Mutating an antibody Fv against a ribonuclease P protein

Target, the ribonuclease P protein component from Thermoflavifilum: MPVRYTFKKAERLKKRRLIEQLFAQGRSFSHPPLRVYYSIHPVTDQHHVAYPAQVAFAVPGKYFRKATQRNRIKRLLREAYRLQKHELYDYLRQQGMALHWMIIYQGKEMPTFEEIQQKMQAVMLRMRQIQEK

Starting Fv, heavy and light variable domains: VH: QVQLQQPGAELVKPGASVRLSCKASGYILDSDPTYWVRQRPGQGLQSIGGIVSLVGLTNFNERFKTKATLTVDKSSSIAYLQLNSLTSEDSAVYYCTRMVQIGEFDKIDYWGQGTLVTVSA VL: DIQMTQTTSSLSASLGDRVTISCRASQDIKKFVNWYQQKPDGTVKLLIYYTSNLHSGVSSRFSGSGSGTDYSLTIKNLEQEDIATYFCQQHYTLKVTFGGGTKLEIK

This is the structural model for those sequences.
Amino acid sequence: MPVRYTFKKAERLKKRRLIEQLFAQGRSFSHPPLRVYYSIHPVTDQHHVAYPAQVAFAVPGKYFRKATQRNRIKRLLREAYRLQKHELYDYLRQQGMALHWMIIYQGKEMPTFEEIQQKMQAVMLRMRQIQEK
Amino acid sequence: QVQLQQPGAELVKPGASVRLSCKASGYILDSDPTYWVRQRPGQGLQSIGGIVSLVGLTNFNERFKTKATLTVDKSSSIAYLQLNSLTSEDSAVYYCTRMVQIGEFDKIDYWGQGTLVTVSA
Amino acid sequence: DIQMTQTTSSLSASLGDRVTISCRASQDIKKFVNWYQQKPDGTVKLLIYYTSNLHSGVSSRFSGSGSGTDYSLTIKNLEQEDIATYFCQQHYTLKVTFGGGTKLEIK
């Protein structure tokens, strides 16, 4: 099966109710400059078999007052996620689990794509390891 | 240099509402959770709930779910706890706190001095 | 809500003693337990995080241990300054909860 490096609408965490559940019922971890809020559940519908994770990205305004700066960081995060998600998705499918999560950039300076790539890789690995505990 | 400043006392009547303030300095409230904790006289610490204002997320411990509302004024760096329908049971000290996470370790590293709320006719 | 239980509400000991304060969670919390000290004046400070890590500036007379649902705080060589109430707190979920506290008095 060829690997698809797309980022579909179905992979976006957009429903307000699900985002609110991250803080009410979820957990968090940090791998600086990234902070992660997540909630993981058994799969209950066929949509999650195809798309086992839904993700949102956020950038605080403290160090990035211009929307263009924040949107650039979100694009870097989305790009890195898009390129690295497949092992996590395979793991989630194998475990019968669905993931809702939010990844927040808490760094003070504009990141390079290389830096974001490395940090995203660590976040993806840690998400798999958290489940094994 | 991190500080959480709270007023010392509030006197309120039964049935009223009160809004408690917590001014943060030395950091930004946006992405770190702020938790509110109460302590009734002679009793232990009770978590009320927490807020992450960057994304508008709140949680509440069950007993406070309808009693409390949490907000943040980002421009002034003030977190607010609103308590409704006050009774004498709500007389307590109310602390605001900052929870920080480094790696996988969450900890409350700063506590406000607390606001003493007295509910009296 | 995850319930944290400290069944011993009050504890008396002598200077120089070793004491252990227990805390039990209503479910497995994977070592996500912190311990706090509240002095008689109401001041609260962090002692131990993630079961056994000593917070910066805290005396090595304090230590923590546990796993699963059962956790403890140990204070050795008790000093007058240790007169306080001690609280456990879980952060396994973002809806955090505290134990009821254990008040330590020196005879």

The site spanned a target helix bearing Phe23, strands bearing Ser28, Ser30, Arg35 and Tyr37, and a loop bearing Lys62 and Tyr63. Numbering is sequential along each chain. Antibody residues are marked heavy or light, and unmarked residues are the target's. All structures and binding outcomes were computed, not measured.

1. The heavy V55Q+N59D variant was predicted to be far less able to bind than the starting design. In CDR-H2, heavy Val55 had rested against Met102, which glutamine only grazed. Heavy Asn59 had hydrogen-bonded to the Phe23 backbone and touched Ala24, whereas aspartate held no lasting contact, perhaps because it cannot donate a hydrogen bond.

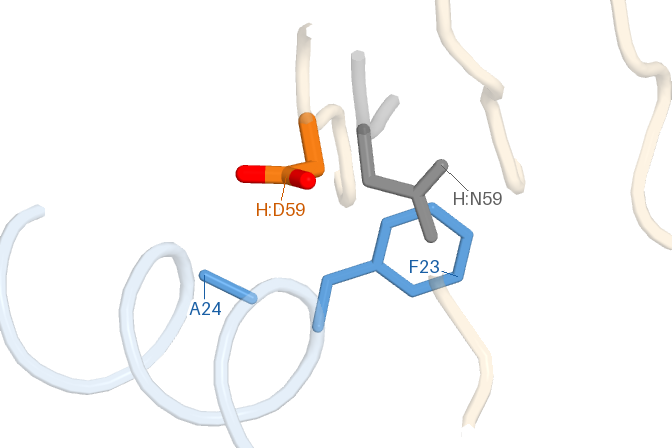
Heavy N59D beside Phe23 and Ala24, with the old side chain gray, the new one orange and target residues blue. Each close-up shows one of several predicted models, with close polar atoms joined by dashes; the text counts only contacts that most of the models share.

2. Introducing heavy G103S+E104M+D106Y and light Y92W sharply lowered predicted binding. In CDR-H3, heavy Ser103 added a hydrogen bond to Arg126, and heavy Met104 lay against Phe29 instead of Arg126. Heavy Tyr106 bonded to Ser28 but gave up the aspartate's salt bridge with Arg35, while light Trp92 lost a backbone bond to Arg27. Removing two acids beside a basic surface may have been costly.

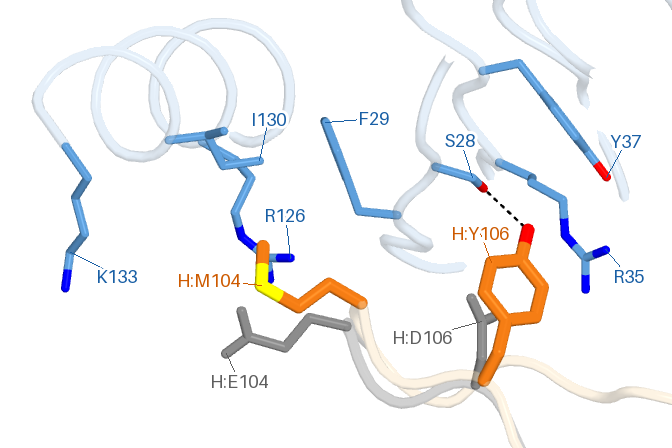
Heavy E104M+D106Y near Ser28, Phe29, Arg35 and Arg126.

3. With heavy Y35H+G50N and light K30Q+Y92T, modelled association was strongly disfavored relative to the starting design. Both heavy positions had skirted Phe23, light Lys30 had bonded to the Lys133 backbone, and light Tyr92 had engaged Arg27. The variant could not be placed reliably on the target, so no particular contact could be blamed.

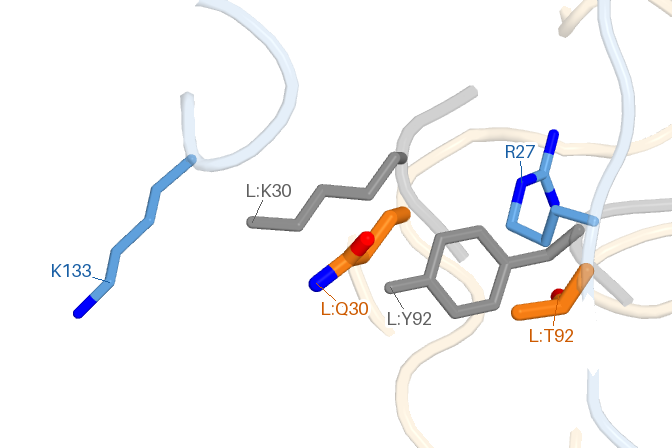
Light K30Q+Y92T with Arg27 and Lys133.

4. The heavy I28L+D30E+I51L+V55D variant, modelled with the target, seemed a much weaker binder. Heavy Ile28 had leaned on Lys62 and heavy Val55 on Met102, while heavy Asp30 and Ile51 made only glancing contacts. Its placement was also uncertain. Putting a charge at the hydrophobic heavy position 55 was one possible cause.

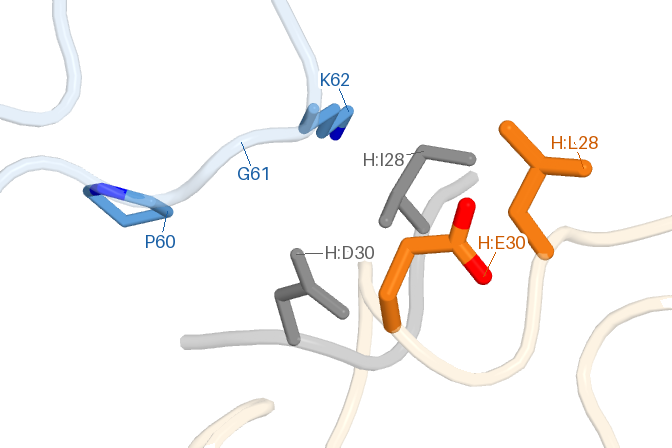
Heavy I28L+D30E with Pro60, Gly61 and Lys62.

5. The complex bearing light L94N was predicted to be tighter than the starting one. In CDR-L3, leucine had nestled among Phe23, Gly26, Arg27, Ser28 and Tyr37. Asparagine kept the backbone bond with Gly26 and added hydrogen bonds to Ser28 and the backbones of Leu22 and Gly26. A small amide apparently satisfied polar groups that leucine could only cover. This mutation was carried forward.

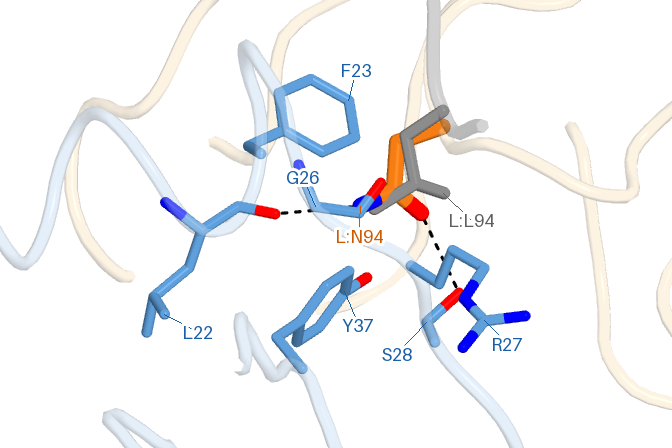
Light L94N among Leu22, Phe23, Gly26, Arg27, Ser28 and Tyr37.

6. Heavy P33G+light Y92G was expected to leave the antibody far less able to bind than the best design so far. Heavy Pro33, in CDR-H1, had pressed against Phe23, and glycine lost that contact. Light Gly92 bonded to Arg27 through its backbone but lacked the ring that had lain against it. Two glycines may also have loosened the loops.

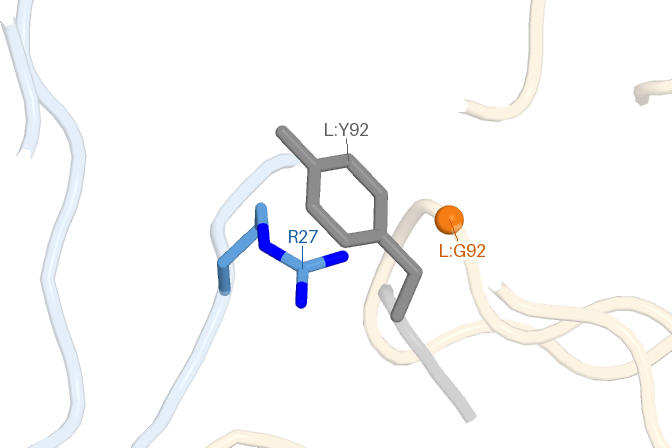
Light Y92G beside Arg27.

7. Introducing heavy V52F+light T93I raised predicted binding. Heavy Val52 had touched Phe23 and Tyr37, and phenylalanine reached Arg35 as well, plausibly because a broad ring suits aromatic and arginine neighbors. Light Ile93 settled against Gln25, where threonine had only brushed Gly26 and Arg27. Heavy Ser31 and Asp32 also picked up bonds to Arg35. Both mutations were kept, their separate contributions unknown.

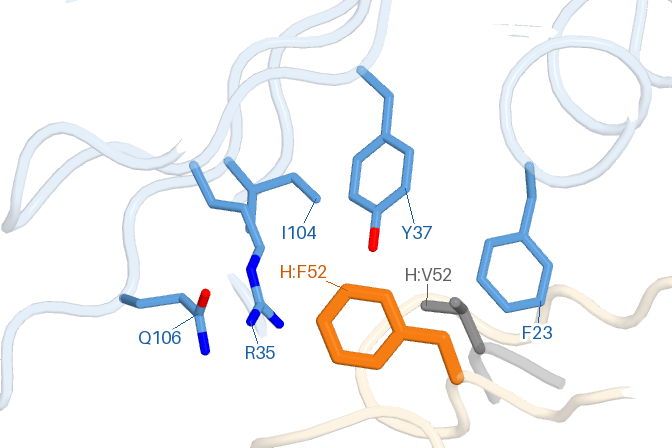
Heavy V52F with Phe23, Arg35 and Tyr37.

8. For heavy G50D+L54D+G56F and light K30R, computed association was strongly disfavored against the best design so far. Heavy Asp54 gained a salt bridge with Lys62 and a bond to Gln106, and heavy Phe56 preserved a backbone bond to Arg16. However, heavy Asp50 put a charge against Phe23, and light Arg30 approached the like-charged Arg27. Either might have outweighed the new bonds.

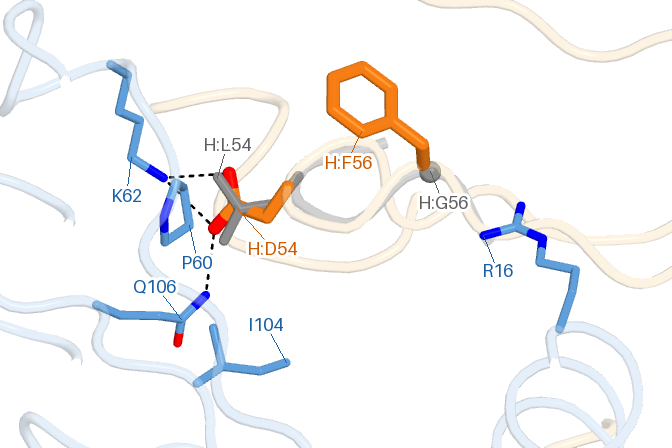
Heavy L54D+G56F near Arg16, Pro60, Lys62 and Gln106.

9. The variant with heavy S31N+G56S and light F32Y+K95L appeared in modelling to be a stronger binder. Heavy Asn31 kept serine's backbone bonds to Arg35 and Gln106 and added a hydrogen bond to Tyr63. Light Tyr32, with its extra hydroxyl, bonded to Arg27. Heavy Ser56 and light Leu95 retained the existing contacts with Arg16 and Ala24, respectively. Salt bridges also appeared from heavy Asp30 to Lys62 and heavy Glu104 to Lys133. All four mutations were carried forward as a group.

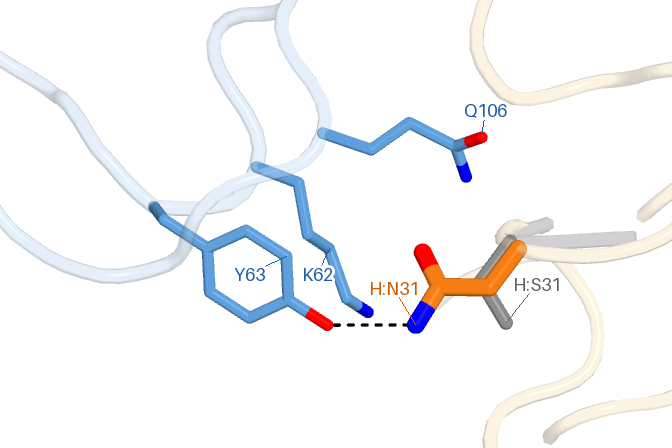
Heavy S31N near Lys62, Tyr63 and Gln106.

10. The complex bearing heavy Q101Y+light N94K was computed to be much looser than that of the best design so far. Heavy Gln101 had hydrogen-bonded to Ser28, Ser30 and Arg35, including both serine backbones, whereas tyrosine merely lay against Arg35. Light Lys94 stayed in place but lost the bond to Leu22. Dismantling the glutamine network was a plausible, though unisolated, cause.

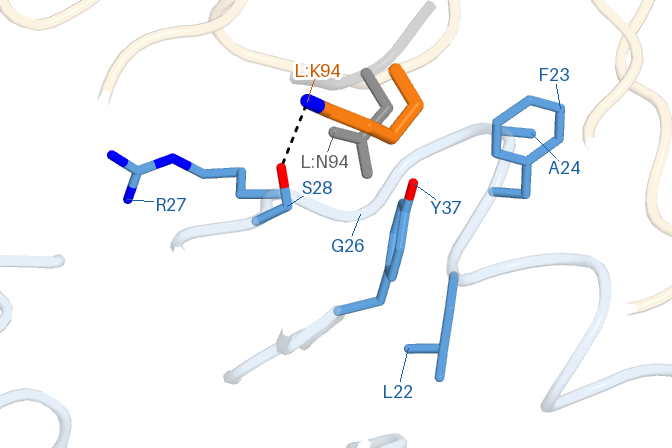
Light N94K among Leu22, Phe23, Gly26, Arg27 and Ser28.

11. Heavy G50H+I51N+G103N with light Y32M was predicted to leave the antibody much less able to bind. Heavy His50 gained a bond to the Phe23 backbone, but heavy Asn51 and Asn103 made no persistent contact, so the backbone bond from heavy Gly103 to Ser30 vanished. Light Met32, lacking a hydroxyl, lost the bond to Arg27.

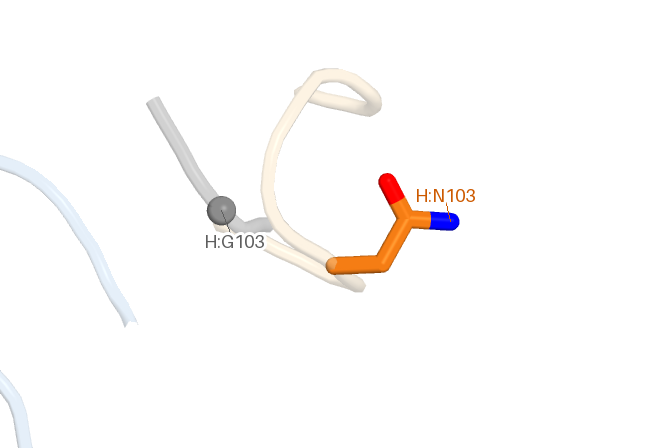
Heavy G103N, with the old binder laid onto the new pose and no target residue near enough to draw.

12. Introducing heavy N31I greatly lowered predicted binding. Isoleucine kept the backbone bond to Gln106 but lost the bonds to Arg35 and Tyr63, and the salt bridges to Lys62 and Lys133 disappeared. This lone change suggested that the position suits a small polar side chain better than a branched hydrophobic one.

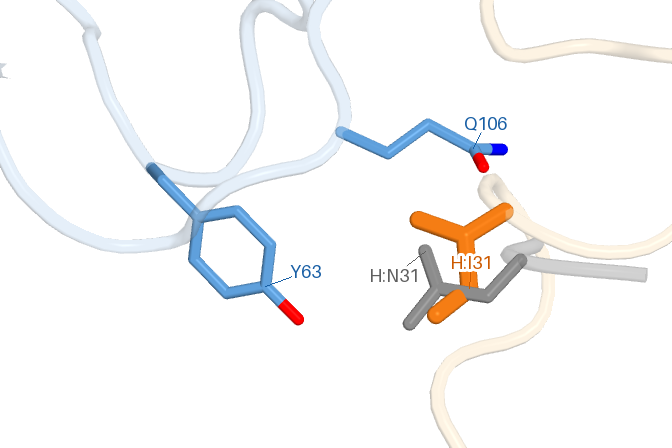
Heavy N31I beside Tyr63 and Gln106.

13. With heavy N31F+light I93K, modelled association fell far below that of the best design so far. Heavy Phe31 kept both backbone bonds and lay against Lys62 and Tyr63, but no longer hydrogen-bonded to Tyr63. Light Lys93 still touched Gln25, although light Asp1 lost its bond there. The missing amide, or extra positive charge near a basic target, may have been responsible.

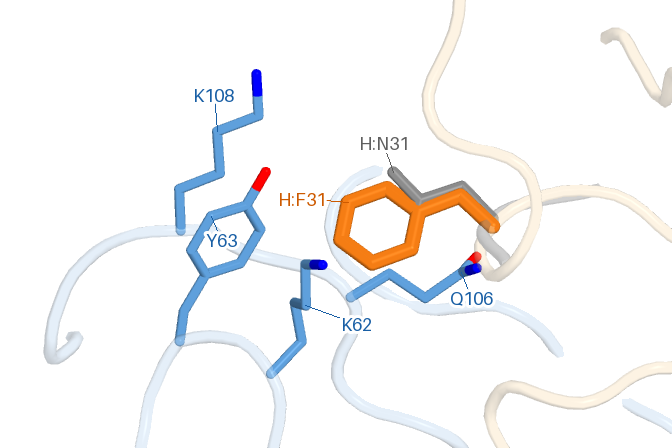
Heavy N31F near Lys62, Tyr63, Gln106 and Lys108.

14. The heavy L57Q variant, as modelled, seemed a weaker binder. Leucine had covered Ile19, Glu20 and Phe23 on the helix. Glutamine lost Glu20 and formed no hydrogen bond in return, and salt bridges to Arg35 and Lys62 also lapsed. This largely nonpolar patch probably suited leucine better.

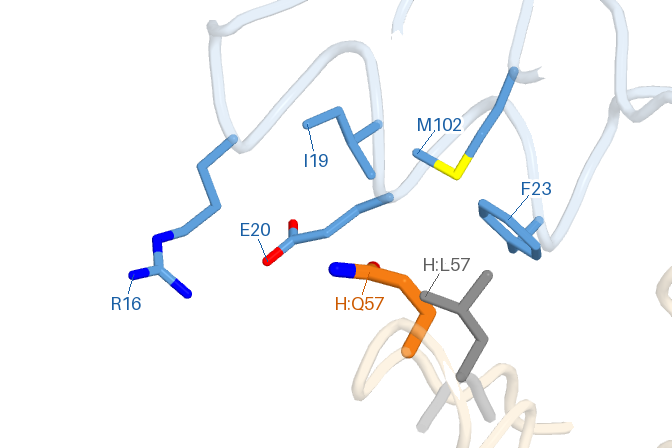
Heavy L57Q against Ile19, Glu20 and Phe23.

15. The complex bearing heavy I51Y+G103L was expected to be looser than that of the best design so far. Heavy Tyr51 lost isoleucine's faint contact with Phe23, while heavy Leu103 kept the Ser30 backbone bond and added one to Arg35. The mutated residues' contacts explained little, though heavy Asn31 lost its bonds to Arg35 and Tyr63.

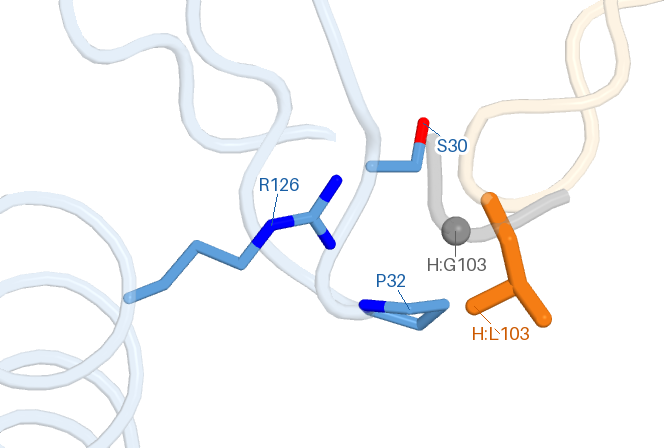
Heavy G103L near Ser30, Pro32 and Arg126.

The best design overall came from trial 9 and carried heavy S31N+V52F+G56S and light F32Y+T93I+L94N+K95L. It was predicted to bind far better than the start, with a confidently modelled interface.

Final Fv: VH: QVQLQQPGAELVKPGASVRLSCKASGYILDNDPTYWVRQRPGQGLQSIGGIFSLVSLTNFNERFKTKATLTVDKSSSIAYLQLNSLTSEDSAVYYCTRMVQIGEFDKIDYWGQGTLVTVSA VL: DIQMTQTTSSLSASLGDRVTISCRASQDIKKYVNWYQQKPDGTVKLLIYYTSNLHSGVSSRFSGSGSGTDYSLTIKNLEQEDIATYFCQQHYINLVTFGGGTKLEIK

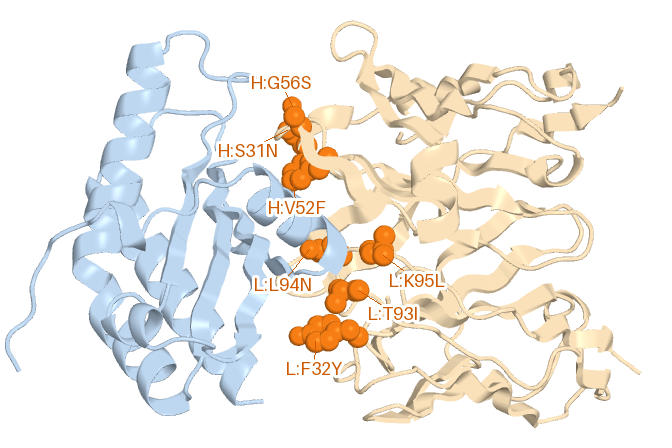
The whole final complex, with the target pale blue, the antibody pale orange and side chains differing from the start as orange spheres.

The predictions favored nonpolar cover around Phe23, supplied by heavy Pro33, Phe52 and Leu57, alongside amides at the polar parts of the site. These were light Asn94 at Leu22, Gly26 and Ser28, heavy Asn31 at Tyr63, heavy Asn59 at the Phe23 backbone, and heavy Gln101 along the Ser28 to Ser30 strand. Light Tyr32 and Tyr92 engaged Arg27, while heavy Asp30, Asp32 and Glu104 paired with Lys62, Arg35 and Lys133. Only light Asn94, heavy Asn31 and heavy Leu57 were supported by single mutations.

The predictions disfavored bulky hydrophobic residues at heavy 31 and glutamine at heavy 57. Less certainly, since these came in combinations, they argued against polar replacements for heavy Val55, charge against Phe23, arginine near Arg27, and replacing heavy Gly50, Gln101 or Gly103 or light Tyr92.